Substitutions in a minibinder against a bacterial MaoC-like dehydratase

Target, MaoC-like dehydratase: MSHCPAGPTSLTVGEIPVNRHFDPVTRHELALYCGASGDHNPIHVDIDFARAAGFPDVFAHGMFIMARLGVALNEVFPPSSVREFGVRFTAITQVGARITCQGRVTAIEIIDGEQRARLEMTARDQDGDIKFKGEAVVAFDPPGEQE

Starting binder: RKSALQLVSVFVAPAQARGLEPEVRINSRGTVIASYGDKSIELPARPAVRYLRDPSGKEYLVSPFVDPDDPRF

Structure prediction before any mutation:
Amino acid sequence: MSHCPAGPTSLTVGEIPVNRHFDPVTRHELALYCGASGDHNPIHVDIDFARAAGFPDVFAHGMFIMARLGVALNEVFPPSSVREFGVRFTAITQVGARITCQGRVTAIEIIDGEQRARLEMTARDQDGDIKFKGEAVVAFDPPGEQE
Amino acid sequence: RKSALQLVSVFVAPAQARGLEPEVRINSRGTVIASYGDKSIELPARPAVRYLRDPSGKEYLVSPFVDPDDPRF
């Protein structure tokens, strides 16, 4: 399974192990996400609807951008290592935005006999504007090397 | 029946559009919680990114969590 990373065995507070740049959000992606997610809100795919609602254009589903943060996280930390993942939606993401997802280690702790890292997560657009602020807690340092 | 992803998305979208900064949190104990102000919903979920695969084999990002009730997964 080439999609399941082993994860880091060593982390330092202040380190940024998650650092992913995404291509611009496209209308095509939002249309596909509309169908795939079941979130059929027209504000994300119908430009006339978005303009009537007072926006200059369609904008990304918030859950699409949270899922991108999840991709960035899981490229470094396997899904089985994730203990918590949470975000606050601080701004909408306009179509065309180039999102960078980062995760910075803020603490390393032992919880329930398990070494865990706390990550401060962000999603920023190309202008540096934060769209999502969040946290993740991940297990690391090969606790399952025997298994 | 609507999936946890659809229910969470419908819950947060109006708040996001209004700038209310909703939160979505997922834990390994088996829930996702979405909230803003004094409102919240809580549904079964575990943290893992989910994709759907189309007939050509191309994967599309769907969800930041596993919904045990979503028949597509």
């Amino acid at each position: 399974m080439s999609h399941c990373p082993a994860g880091p065995t060593s982390l330092t507070v202040g380190e940024i192990p998650v650092n992913r740049h995404f291509d611009p959000v496209t209308r095509h992606e939002l249309a596909l996400y509309c169908g795939a997610s079941g979130d059929h809100n027209p504000i994300h795919v119908d430009i006339d609807f978005a303009r009537a609602a007072g926006f200059p254009d369609v904008f990304a589903h918030g859950m699409f951008i949270m899922a991108r943060l999840g991709v960035a996280l899981n490229e470094v930390f396997p899904p089985s290592s994730v203990r918590e993942f949470g975000v606050r939606f601080t701004a909408i993401t306009q179509v065309g935005a180039r999102i960078t997802c980062q995760g910075r280690v803020t603490a390393i702790e032992i919880i329930d006999g398990e070494q865990r890292a706390r990550l401060e997560m962000t999603a920023r657009d190309q202008d540096g504007d934060i769209k999502f602020k969040g946290e993740a807690v991940v297990a690391f340092d090969p606790p399952g090397e025997q298994e | 029946r609507k999936s946890a992803l659809q229910l969470v998305s419908v819950f947060v979208a109006p708040a996001q559009a209004r700038g209310l900064e909703p939160e979505v949190r997922i834990n390994s104990r088996g829930t996702v919680i979405a909230s803003y102000g004094d409102k919240s919903i809580e549904l079964p979920a575990r943290p893992a990114v989910r994709y759907l695969r189309d007939p050509s084999g191309k994967e599309y990002l769907v969800s930041p969590f596993v919904d045990p009730d979503d028949p597509r997964f």

Nothing here is measured in the lab: all structures and effects on binding are a model's predictions.

1. What do V12A and P64S do to the starting binder, whose Val12 rests on target Phe89 and whose Pro64 lies against target Met63, Met66 and Ala67? Result: Predicted binding is weaker, so the start remains the incumbent, the best design so far. Both new residues only graze the target, which suggests a loss of useful nonpolar contact.

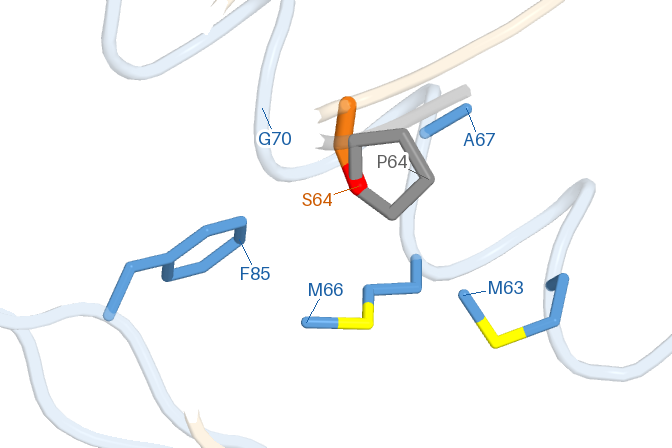
P64S is shown near target Met63, Met66 and Ala67, with the old side chain gray, the new one orange and target residues blue. These views use one predicted model apiece and draw its polar contacts as dashes; the text goes by what most predictions agree on, which may be fewer bonds.

2. How do Y51W and V62I fare, given that binder Tyr51 grazes target Val71, while binder Val62 touches target Ala36 and hydrogen-bonds through its backbone to target Tyr33? Result: Predicted affinity is about the same, and the incumbent stays. The larger side chains settle against target Val71 and Tyr33, respectively, to no evident benefit.

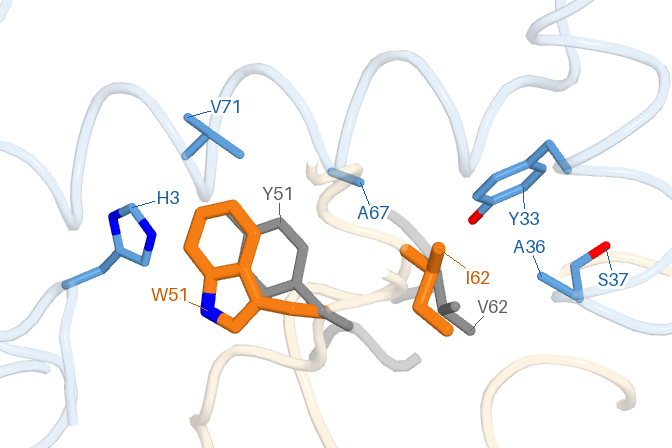
V62I and Y51W appear with target Tyr33, Ala36 and Val71.

3. What follows from Q16H and P22G, where both old residues touch target Phe89 and the binder's Pro22 also shares a backbone hydrogen bond with it? Result: The design is far less likely to bind, by the model, and is dropped. It cannot be placed reliably on the target. Glycine may loosen the loop before the binder's first strand, or histidine may fit poorly.

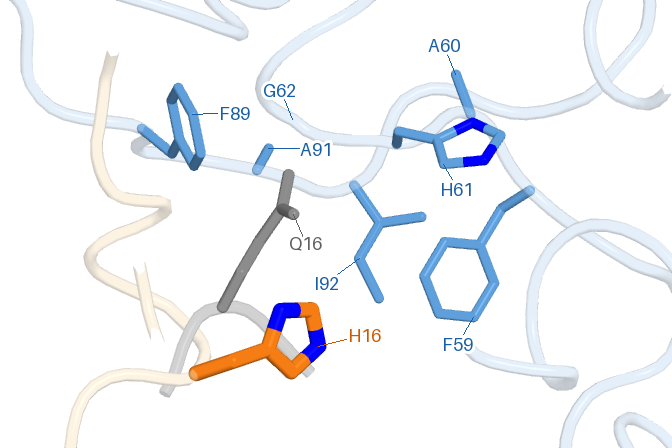
Q16H is drawn beside target His61, Gly62 and Phe89.

4. What about A17Y and V24S, when binder Ala17 grazes target Phe55, and binder Val24 sits among target Met63, Met66 and Phe89 while pairing backbones with target Val87? Result: Predicted binding is far weaker, and the incumbent stays. No dependable bound structure emerges. A polar serine in that greasy patch is a plausible cause, though the bulky tyrosine could contribute.

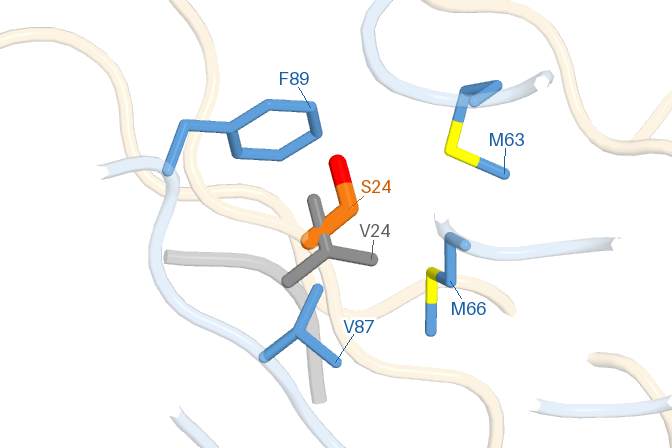
V24S is shown among target Met63, Met66, Val87 and Phe89.

5. Do Q16L and V62W matter, with binder Gln16 lying on target Phe89 and binder Val62 meeting target Tyr33 and Ala36? Result: The design is predicted to bind about as well as the incumbent, which is retained. The leucine adds contact with target Ala91 and Ile92, and the tryptophan leans on target Tyr33. Extra contact alone seems insufficient.

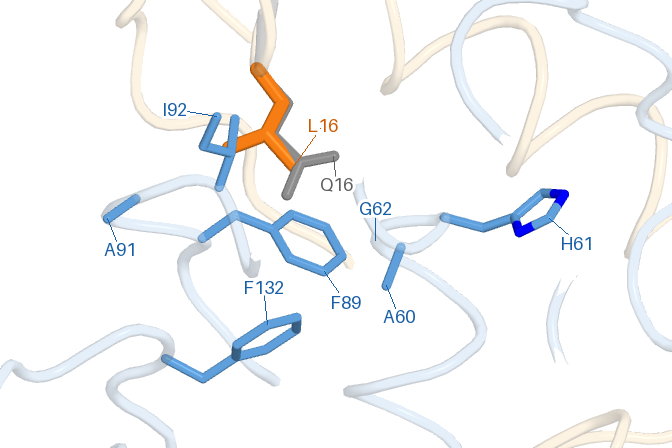
Q16L appears with target Phe89, Ala91 and Ile92.

6. What comes of E23D and P64V, where binder Glu23 skims target Val87 and Arg88, and binder Pro64 covers target Met63, Met66 and Ala67? Result: Predicted affinity hardly moves, and neither substitution is kept. The aspartate remains peripheral, while the valine meets target Met66, Gly70 and Phe85, perhaps serving as a compact nonpolar stand-in for proline.

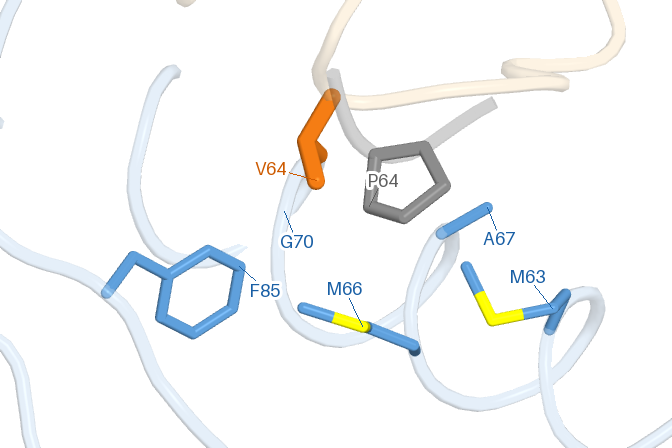
P64V is drawn with target Met66, Gly70 and Phe85.

7. How do E23P and V49E fare, when binder Glu23 skims target Val87 and Arg88, and binder Val49 touches target Gly70 and Val71 with its backbone hydrogen-bonded to target Asn74? Result: The pair is expected to hurt greatly and is discarded. The model finds no reliable placement. Proline may distort the binder's strand, and glutamate may bury a charge against the target's helix.

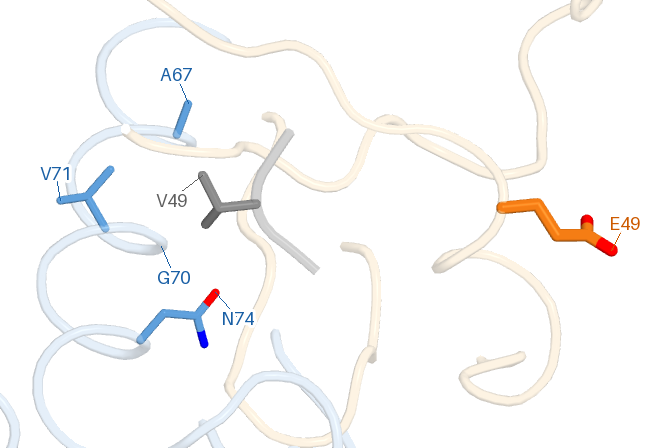
V49E, laid onto the earlier design's pose, is shown near target Gly70, Val71 and Asn74.

8. What do I26F and R72N do, given that binder Ile26 touches target Met66 and pairs backbones with target Phe85, while binder Arg72 hydrogen-bonds to the backbone of target Ala36? Result: Predicted binding is about level, so the incumbent stays. The phenylalanine keeps the old contacts and also leans on target Phe85, while the asparagine makes no lasting contact. The effects may cancel or both be small.

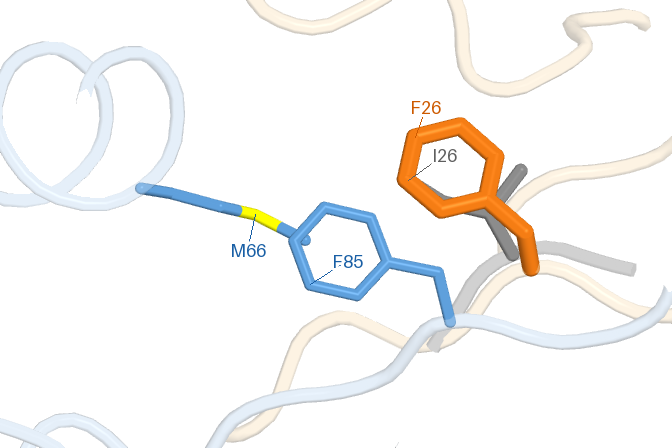
I26F appears beside target Met66 and Phe85.

9. What happens with V10E and A13S, at binder helix positions that have no consistent contact with the target? Result: Predicted affinity is higher, and this design becomes the incumbent. The glutamate lies against target Asp39, and the serine hydrogen-bonds to target Asn41 and His44. Binder Arg29 also gains a salt bridge to target Glu84. A small hydroxyl plausibly suits the target's polar patch, but neither substitution is tested alone.

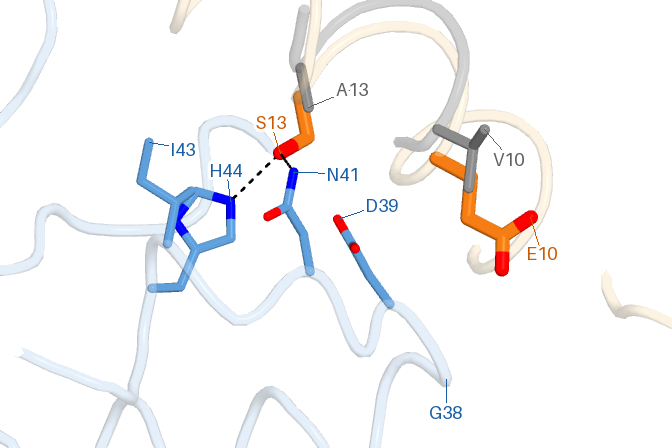
A13S and V10E are shown with target Asp39, Asn41 and His44.

10. What about R29K and L61P, where binder Arg29 forms that salt bridge and binder Leu61 rests on target Ala67, Arg68 and Val71? Result: The design is predicted to bind far better, and both substitutions join the incumbent. The lysine loses the bridge, while the proline stays on target Val71 and makes a backbone hydrogen bond to target Arg68. Proline may hold the backbone in a favorable shape, though its effect is not isolated.

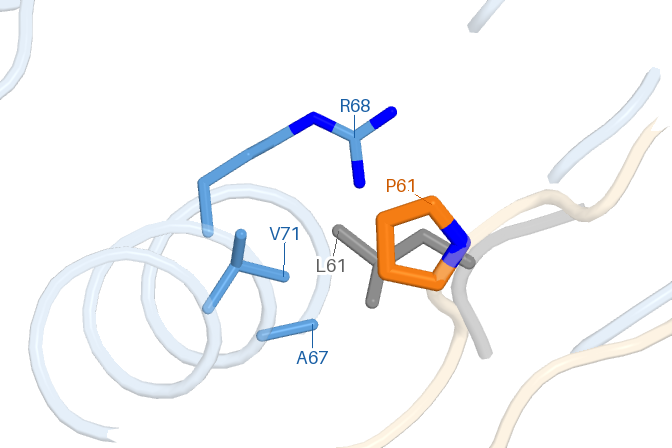
L61P is drawn against target Ala67, Arg68 and Val71.

11. Do P22R and Y51F matter, when binder Pro22 touches and pairs backbones with target Phe89, and binder Tyr51 grazes target Val71? Result: Predicted affinity is essentially unchanged, and the incumbent stays. The arginine preserves the contacts with target Phe89, suggesting that they do not require proline. The phenylalanine settles on target Val71, while binder Ser13 loses its hydrogen bonds.

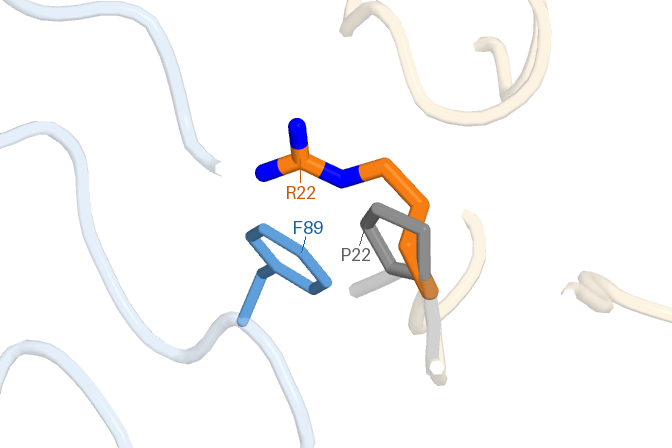
P22R appears next to target Phe89.

12. What follows from E23K and P64L, with binder Glu23 now resting on target Arg88 and binder Pro64 on target Met63, Met66, Ala67 and Phe85? Result: The design is less likely to bind, by the model, and is set aside. The leucine reaches target Gly70 but leaves the methionines, and the lysine lies against the like-charged target Arg88. Either could be responsible.

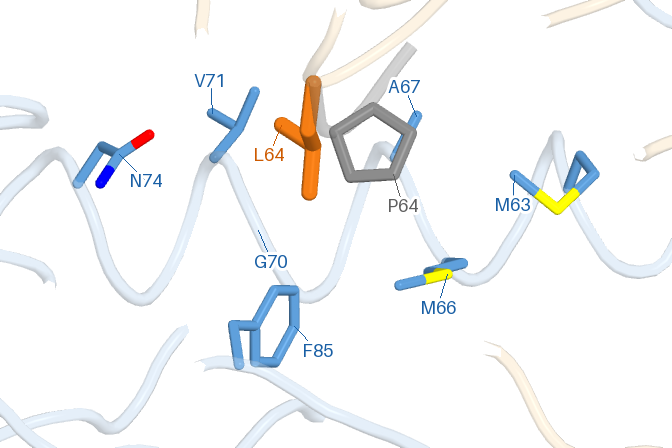
P64L is shown among target Met63, Met66, Ala67, Gly70 and Phe85.

13. How do V24M and P64R fare, given that both old residues touch target Met63 and Met66, and binder Val24 also meets target Phe89? Result: Predicted affinity is far lower, and the incumbent stays. The new methionine keeps the backbone pairing with target Val87 but loses target Phe89, and the arginine finds no stable contact. A long, charged side chain probably suits this nonpolar surface poorly.

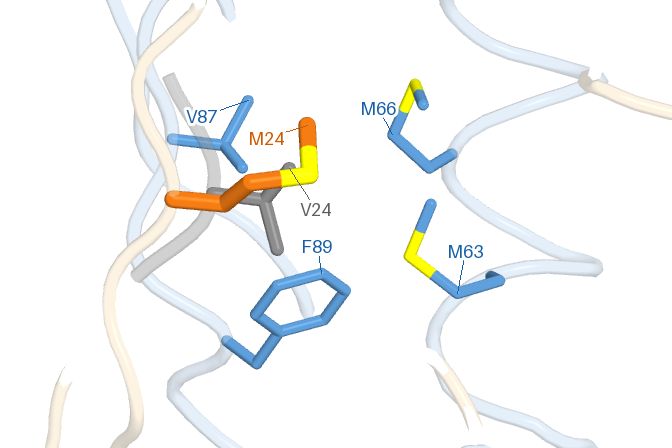
V24M is drawn with target Met63, Met66, Val87 and Phe89.

14. What comes of S9T and F65V, where binder Ser9 hydrogen-bonds to target Asp39 and both old residues touch target Met63? Result: The design is predicted to bind far worse and is dropped. The threonine keeps the serine's contacts, but the valine loses hold of the target. The missing aromatic ring is a likely cause, although contacts lost along the binder's helix leave threonine under suspicion too.

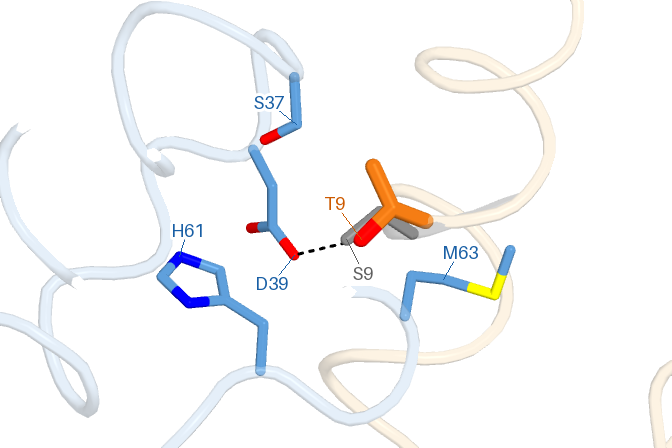
S9T appears near target Asp39 and Met63.

15. What do A17T and A48M do, when binder Ala17 skims target Phe55 and Phe59, and binder Ala48 touches target Pro79? Result: The pair is expected to make little difference and is not kept. The threonine meets target Ile43 and Phe55, and the methionine stays on target Pro79. Both sites appear to tolerate these larger residues.

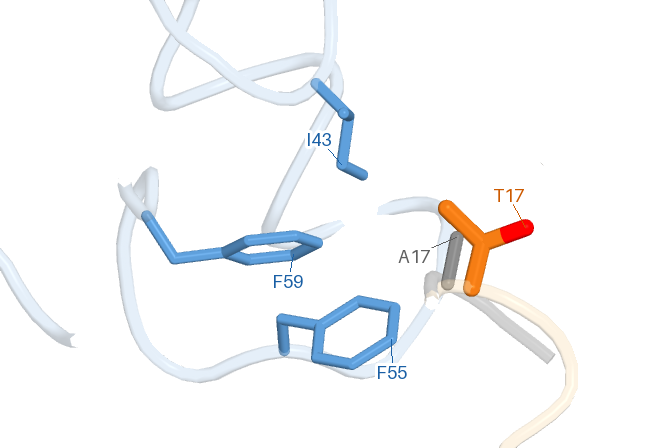
A17T is shown with target Ile43, Phe55 and Phe59.

16. What happens with Q16L and P64V, now that binder Gln16 touches target Phe89 and hydrogen-bonds to the backbone of target Gly62, while binder Pro64 covers target Met63, Met66, Ala67 and Phe85? Result: Predicted binding is weaker, and the incumbent stays. The leucine trades the hydrogen bond for target Ala91 and Ile92, and the valine trades target Met63 and Ala67 for Gly70. These substitutions are tolerated in designs 5 and 6, so this incumbent may have more to lose, or they may combine badly.

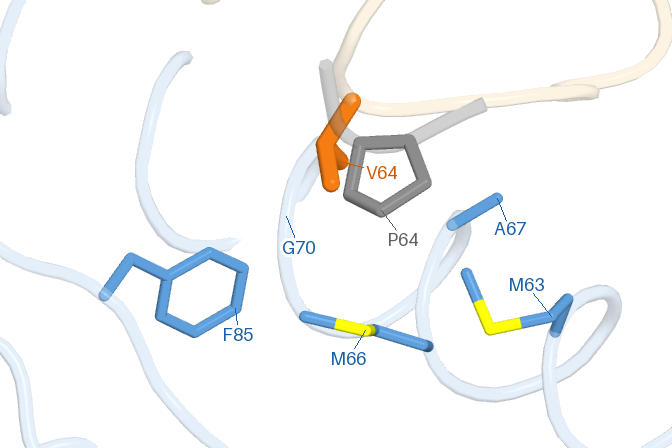
P64V appears among target Met63, Met66, Ala67, Gly70 and Phe85.

17. What about I26F and P61V, where binder Ile26 pairs backbones with target Phe85, and binder Pro61 touches target Val71 and hydrogen-bonds to target Arg68? Result: Predicted affinity is far lower, and the design is discarded. The phenylalanine leans on target Met66 and Phe85, while the valine gains target Ala67 but loses the bond to target Arg68. Since design 8 tolerates I26F, removing the proline is the likelier cause.

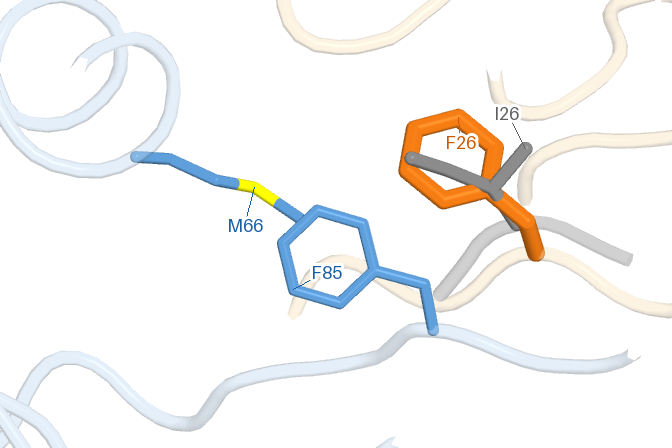
I26F is drawn beside target Met66 and Phe85.

The best overall is design 10, which carries V10E, A13S, R29K and L61P and is predicted to bind far better than the start.

Final binder: RKSALQLVSEFVSPAQARGLEPEVRINSKGTVIASYGDKSIELPARPAVRYLRDPSGKEYPVSPFVDPDDPRF

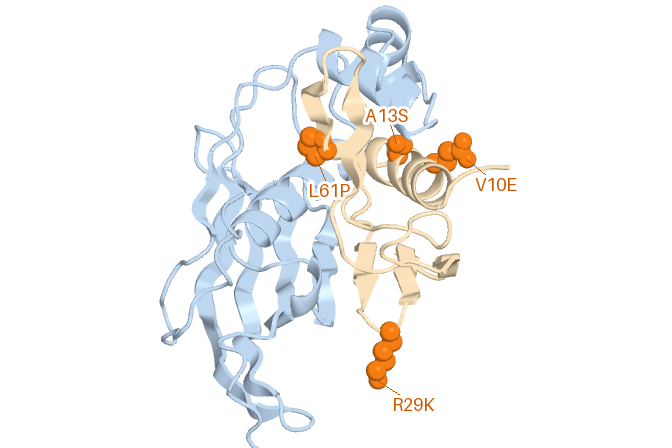
The whole final complex is shown with the target pale blue, the binder pale orange and side chains that differ from the start as orange spheres.

What does this target want from a binder? The predictions favor nonpolar cover over target Met63, Met66 and Phe89, supplied by the binder's Val12, Val24, compact Pro64 and aromatic Phe65. They favor backbone pairing from binder positions 22, 24, 26 and 28 to the target strand spanning Arg83 to Phe89. Binder Val49 and Pro61 suit the target helix around Val71, adding backbone hydrogen bonds, and small hydroxyls at binder positions 9 and 13 suit target Asp39 and His44.

Because the substitutions come in pairs, each preference is an inference. With that caution, the predictions argue against shrinking binder Val12 or Phe65, placing polar or charged residues at binder positions 24, 49 or 64, putting long side chains at 24 or 64, and replacing binder Pro61. Added bulk at binder positions 48, 51 and 62 brings no predicted gain.